Designing a nanobody against a phage protein

The surface this nanobody covers on its target, a phage protein or possibly one domain of it, consists of one side of a helix and the neighboring strands and loops. Aromatic side chains lie there among polar and charged ones.

The target sequence is: MKQQPLSSACNYGEACELLRSGYVKHVRLSWNVGSDEFFRIASDWCDAGAKIKKDGDNFIISLKGFPVPRQQ

The starting nanobody, 122 residues long, is: QVQLQESGGGLVQAGGSLRLSCAVSGSFDLILFLDWYRQAPGKQRELVASLNFAGRTNYADSVKGRFTITRDNAKNTVYLQMNSLKPEDTAVYYCHAIGYIDEDTGTVGQYWGQGTQVTVSS

Computed backbone of the complex, before any changes:
Amino acid sequence: MKQQPLSSACNYGEACELLRSGYVKHVRLSWNVGSDEFFRIASDWCDAGAKIKKDGDNFIISLKGFPVPRQQ
Amino acid sequence: QVQLQESGGGLVQAGGSLRLSCAVSGSFDLILFLDWYRQAPGKQRELVASLNFAGRTNYADSVKGRFTITRDNAKNTVYLQMNSLKPEDTAVYYCHAIGYIDEDTGTVGQYWGQGTQVTVSS
């Protein structure tokens, strides 16, 4: 079974499903994440060691032990 | 490291306009969101307008079409233009920011201004 390096989600529920699936290490948050929502996402995941970085106009959340993908 | 100072509040007649300013000191390029909140007496603080690092905006339904959030990077200032004001817009307005404390670790923090009073009389 292959792990995908990056998947895209259109809402937080989909992002959580992907992150909890065990098959995806990086999820692009491909919607207009609001300020309140961003702080909740950071609280939900960054305490467990995930990182949230900018990627173009959006964010990528990356699970602990996996570096954020670079756009080269 | 980020400090926020609001100005531009005051008393205005219903139907009038005000422009709030928030001076941002510190690392402006680490900011992810710049927001305006408001709190009326006896009510919970609510998000009014938000501007993210990419320039995308969000507004509360109650202010859509009347309020506009903008920024001026040369002046390190964010604005809230408030048109067609109603008595129910009366509140203390707060500037708010979310930004990286440490971009390498992804650690974020939030910052609040002290607030500026807006009073709309009928």

Every structure here is computed, and every gain, loss or tie is a computational estimate, with nothing measured. Numbering runs sequentially along each chain and follows no antibody scheme. Mutations are always in the binder.

At the outset, the binder's CDR1 residues L32 and F33 rest against the target's F38 and F59. CDR2 lies by the target's K54 and D57, while CDR3 reaches from the target's helix to its strand at I52.

What happens when CDR3 takes the mutations I98V and Q110R? The modelled interaction gets stronger, and this variant becomes the running best. The smaller valine keeps the target's F38 but lets go of S35 and F39. Arginine lies against F39 as glutamine did and adds a salt bridge to the target's D36, while the binder's V108 gains contact with the target's A42. The new charge pair is a plausible cause, though the mutations arrive together.

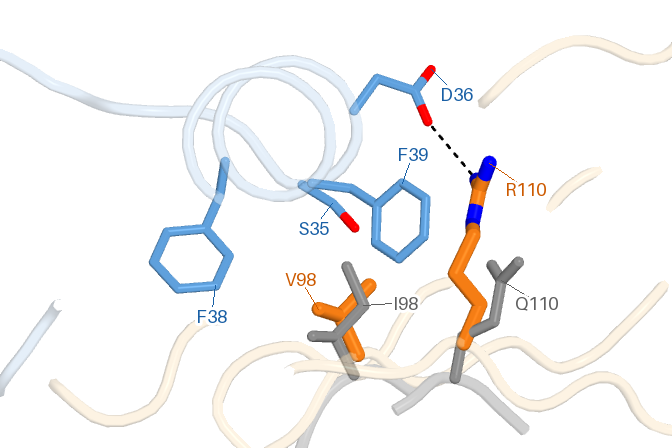
Binder mutations I98V and Q110R beside the target's S35, D36, F38 and F39, with old side chains gray, new ones orange and target residues blue. Throughout, dashed lines are the polar contacts of just the one model drawn; the discussion ignores those that don't recur across predictions.

How does the design fare with F33S in CDR1 and N58H in CDR2? It ranks far lower. In the running best, the binder's F33 spreads over the target's V33, G34, S35, F38 and F59, and the binder's N58 hydrogen-bonds to the target's N32. The variant cannot be placed reliably, so its contacts are unknown. Serine is probably too small and polar to replace the ring, but histidine may also contribute.

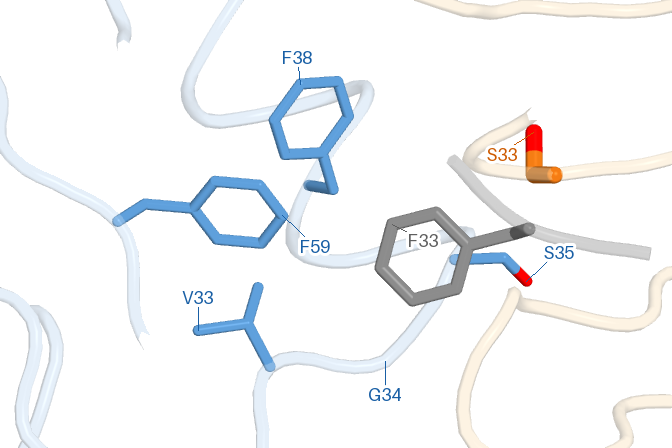
Binder mutation F33S with the target's V33, G34, S35, F38 and F59.

What do N58G in CDR2 and T105I and R110L in CDR3 do together? The modelled interface deteriorates sharply. Glycine gives up the hydrogen bond to the target's N32, and leucine still meets the target's F39 but has no charge to pair with D36. Position 105 only grazes the target before and after. The lost polar links are the likeliest explanation.

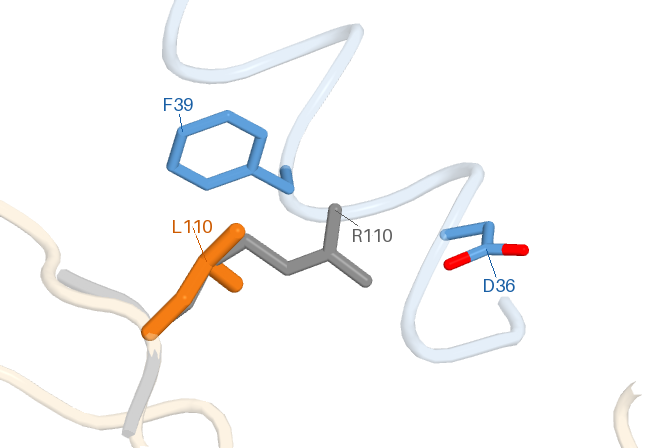
Binder mutation R110L with the target's D36 and F39.

Does pairing F33Y with G109A in CDR3 change the prediction? The variant ranks about level, so the running best stays. Tyrosine keeps the ring's contacts and adds a hydrogen bond to the backbone of the target's V33. Alanine, like glycine, just brushes the target's F39, and the binder's L30 now meets the target's K54. Extra contacts need not bring a net gain.

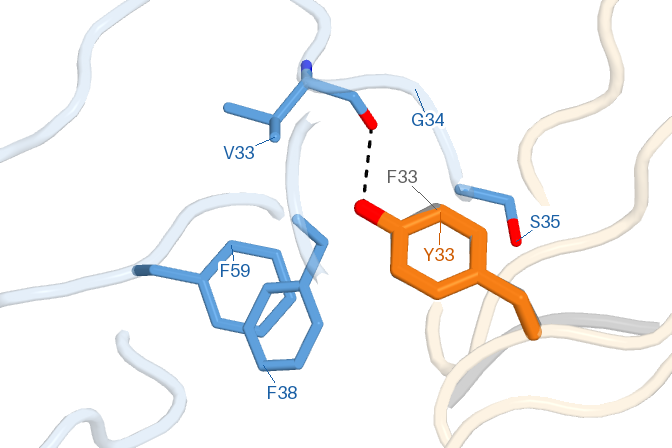
Binder mutation F33Y with the target's V33, G34, S35, F38 and F59.

What comes of Y100F and T107S, both in CDR3? The design is predicted to bind more tightly, and both mutations are carried forward. Tyrosine hydrogen-bonds to the backbone of the target's I52, whereas phenylalanine, lacking the hydroxyl, nestles against that residue. Position 107 has no lasting contact in either form. Nonpolar packing may suit this spot better, although an indirect effect of the serine remains possible.

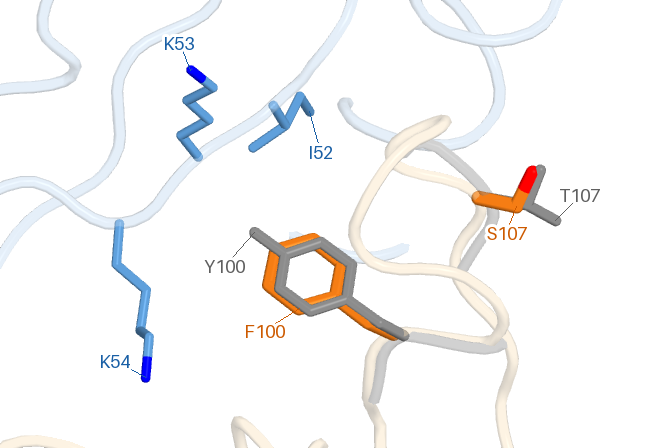
Binder mutations Y100F and T107S with the target's I52, K53 and K54.

Where do the CDR3 mutations D104N and T105S leave the design? The modelled interaction is essentially unchanged, and neither is kept. The backbone hydrogen bond between the binder's D104 and the target's K51 gives way to a glancing contact, and serine skims K51 much as threonine does. That bond, and the negative charge, seem dispensable here.

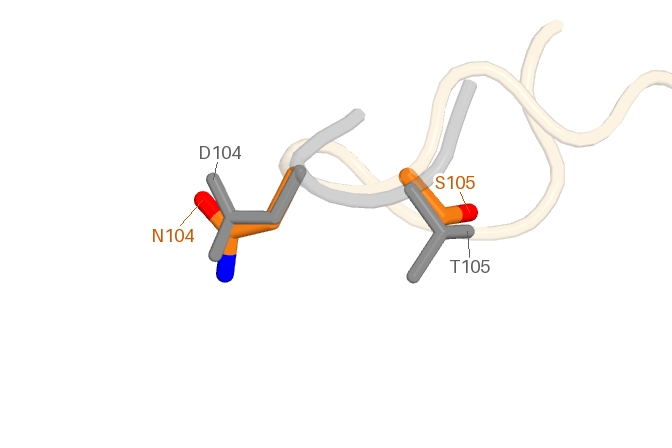
Binder mutations D104N and T105S, with no target residue near enough to be drawn.

What if F33Y is combined with F100W and G106Y in CDR3? The ranking hardly moves, and the running best stands. Y33 again hydrogen-bonds to the backbone of the target's V33, and tryptophan rests against the target's I52 as phenylalanine does. Where glycine grazes the target's C46 and I52, Y106 leans on K51. There appears to be room for larger rings, with no net reward.

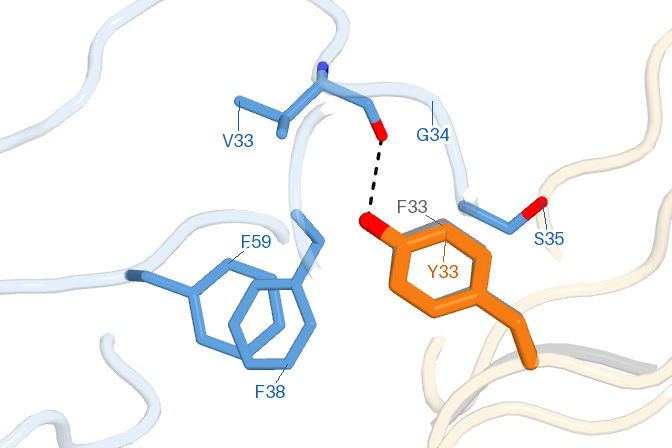
Binder mutation F33Y with the target's V33, G34, S35, F38 and F59.

How does the interface respond to F33V together with V108Y in CDR3? The modelled interaction gets much weaker. Valine at 33 retains only the target's S35, losing V33, G34, F38 and F59. Y108 keeps the target's F38, F39 and A42 and adds a hydrogen bond to D47. The binder's N52 also bonds to the target's N32, and its V98 reaches S35. These additions apparently cannot make up for the ring lost at 33, though the tyrosine could carry its own cost.

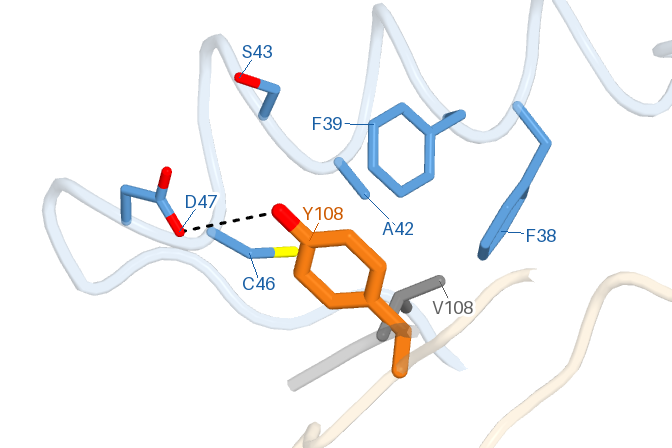
Binder mutation V108Y with the target's F38, F39, A42, S43, C46 and D47.

What follows from D35R in CDR1 with F53N and N58S in CDR2? This variant ranks far below the running best, and its position on the target is uncertain. The binder's D35 normally hydrogen-bonds to the target's S35, and its N58 to the target's N32. Its F53 covers the target's K54, D57, N58 and F59. Reversing a charge, removing a ring and shortening a polar side chain could each do harm.

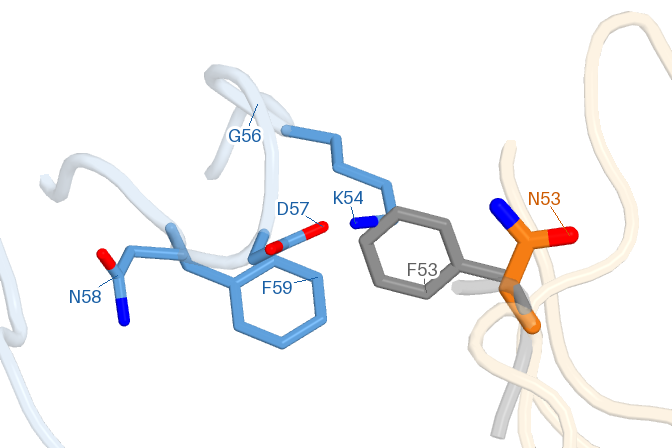
Binder mutation F53N with the target's K54, G56, D57, N58 and F59.

And what of N58V with R110Y? The modelled interface deteriorates badly, leaving no trustworthy arrangement to inspect. Valine's side chain cannot hydrogen-bond to the target's N32, and tyrosine, though it might lie against F39, cannot form a salt bridge with D36. The same two polar links are at stake as with N58G and R110L, so their separate worth is unresolved.

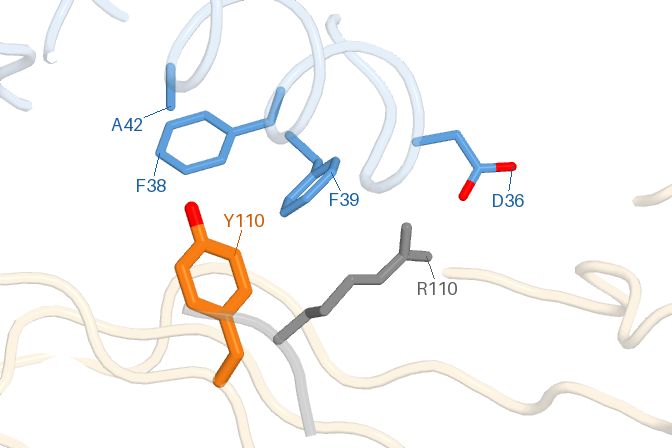
Binder mutation R110Y with the target's D36, F38, F39 and A42.

What is the effect of L32Y and F33L in CDR1, along with N58H? The design is predicted to bind much more weakly, with no dependable placement. In the running best, the binder's L32 touches the target's F38, K54 and F59, sharing both rings with the binder's F33. Reshaping these neighbors together may spoil the fit, but histidine also alters the side chain that bonds to the target's N32.

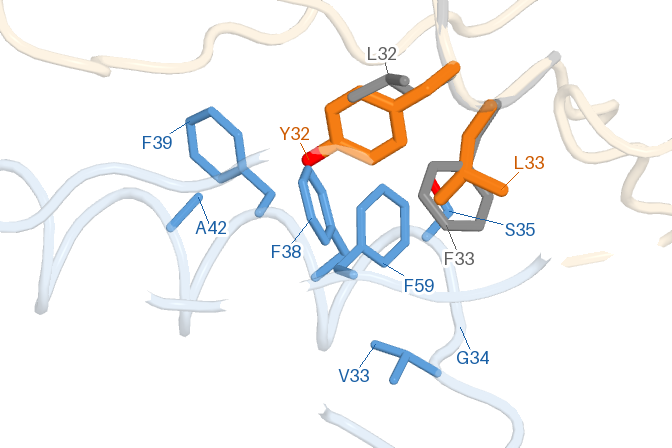
Binder mutations F33L and L32Y, with the variant laid onto the earlier design's pose, beside the target's V33, G34, S35, F38, F39, A42 and F59.

How do F33M and G106S compare with the running best? They rank about the same and are not adopted. Methionine holds only the target's S35 and F59, and the binder's V108 loses F38, while S106 just skirts the target's C46, A50 and K51. Meanwhile CDR2 engages further: N52 bonds to the backbone of the target's D57, F53 meets G56, and R56 forms a salt bridge with D57. These gains may offset the losses, so a ring at 33 is not indispensable.

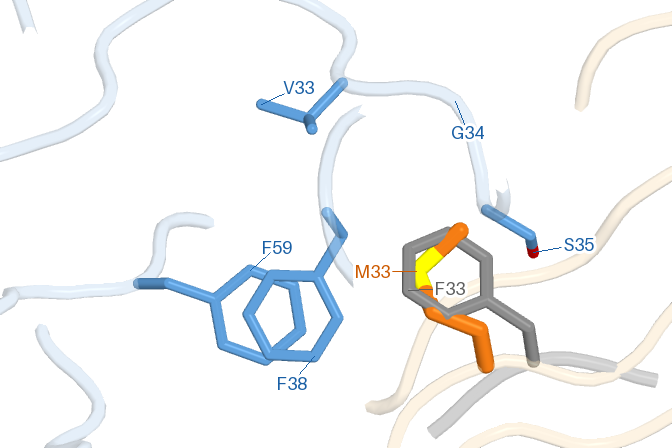
Binder mutation F33M with the target's V33, G34, S35, F38 and F59.

What results from L34M in CDR1 with I101L and T105S in CDR3? The modelled interface improves, making this the new running best. Positions 34 and 101 have no persistent target contact before or after. Where threonine grazes the target's K51, S105 now hydrogen-bonds to the backbone of I52, including through its own backbone. The binder's R56 also gains a salt bridge with the target's D57. Since T105S makes no such bonds alongside D104N, the other two mutations may help to position the loop.

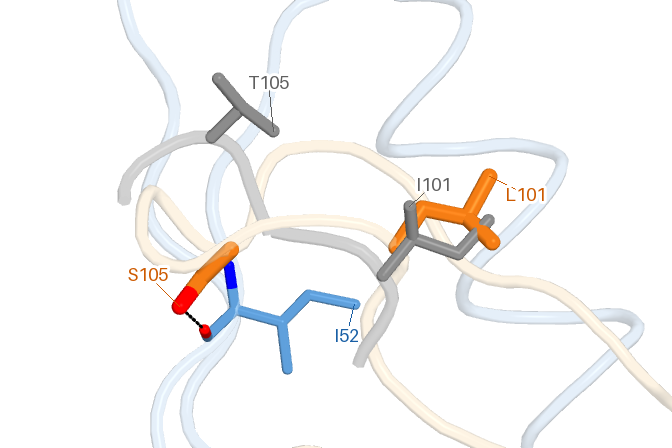
Binder mutations T105S and I101L with the target's I52.

What happens with R56N in CDR2 and a return to isoleucine through V98I? The modelled interaction gets weaker. Arginine lies along the target's D57 and pairs with its charge, whereas asparagine only brushes N32. Isoleucine touches the target's F38 and F39, as valine does in the running best. The contacts point to the loss at 56, though the extra bulk at 98 may matter too.

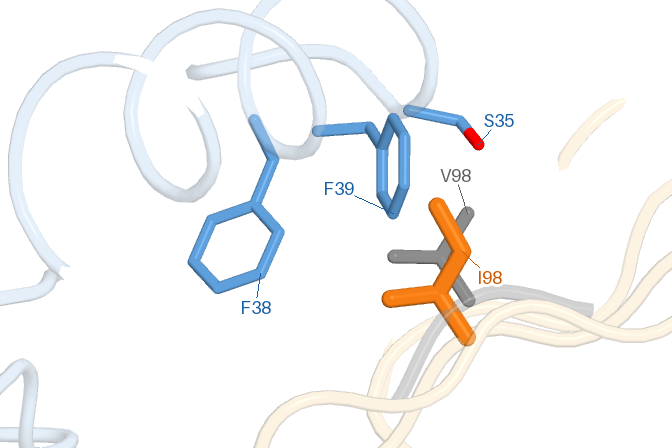
Binder mutation V98I with the target's S35, F38 and F39.

How does the design take D35Y in CDR1 with D104Q and G109V in CDR3? It ranks far lower and has no credible position on the target. The binder's D104 and G109 make only passing contact with the target's K51 and F39, while its D35 hydrogen-bonds to S35. A bulky tyrosine there is the natural suspect, although valine could also strain the loop where glycine allows flexibility.

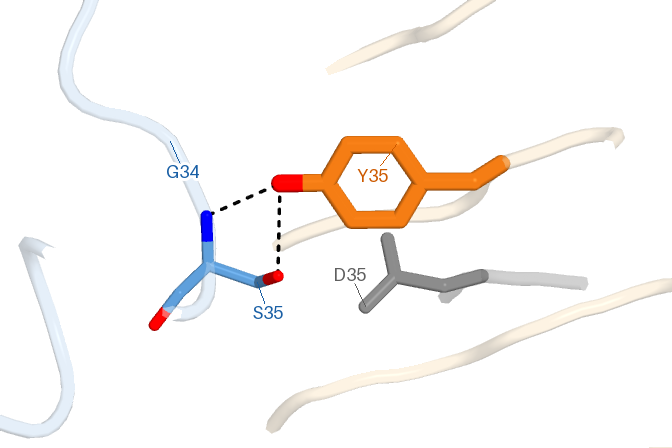
Binder mutation D35Y with the target's G34 and S35.

What do H96S and S107V, both in CDR3, bring? The variant is predicted to bind more weakly. The binder loses faint contacts from H96 to the target's S35 and from S107 to C46. More tellingly, the hydrogen bonds between its S105 and the backbone of the target's I52 disappear. Residues that scarcely meet the target may therefore support those that do.

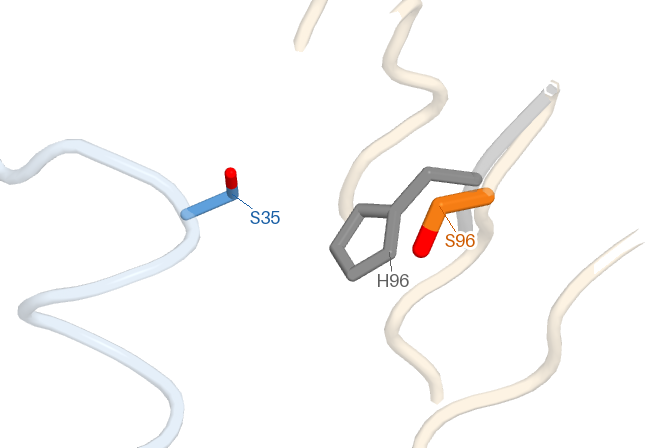
Binder mutation H96S with the target's S35.

The best design overall carries L34M, I98V, Y100F, I101L, T105S, T107S and Q110R. It ranks far higher than the start, and its interface is predicted with confidence.

Its sequence is: QVQLQESGGGLVQAGGSLRLSCAVSGSFDLILFMDWYRQAPGKQRELVASLNFAGRTNYADSVKGRFTITRDNAKNTVYLQMNSLKPEDTAVYYCHAVGFLDEDSGSVGRYWGQGTQVTVSS

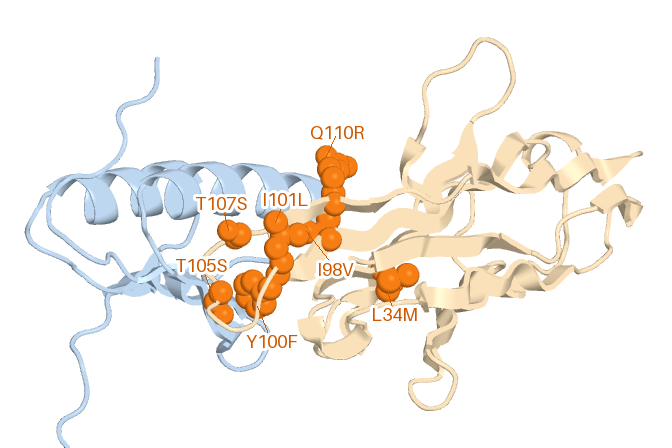
The whole final complex, with the target pale blue, the binder pale orange and side chains that differ from the start shown as orange spheres.

The predictions favor nonpolar cover over the target's F38, F39 and F59, supplied by the binder's L32, F33, F53, V98 and V108. Position 33 accepts phenylalanine, tyrosine or methionine, whereas serine, valine and leucine appear only in much poorer variants. At the target's I52, they favor phenylalanine at binder position 100, with tryptophan tolerated, and a serine at 105 placed to bond with the backbone.

Around these contacts, the predictions favor arginines at binder positions 110 and 56, facing the target's D36 and D57, and aspartate at 35, facing the target's S35. The binder's N58 is also worth keeping: every variant that replaces it ranks far lower, although none changes it alone and its bond to the target's N32 is not among the final design's main contacts. On this evidence, avoid removing those arginines, putting a bulky residue at 35, or disturbing the CDR3 residues that seem to hold S105 in place.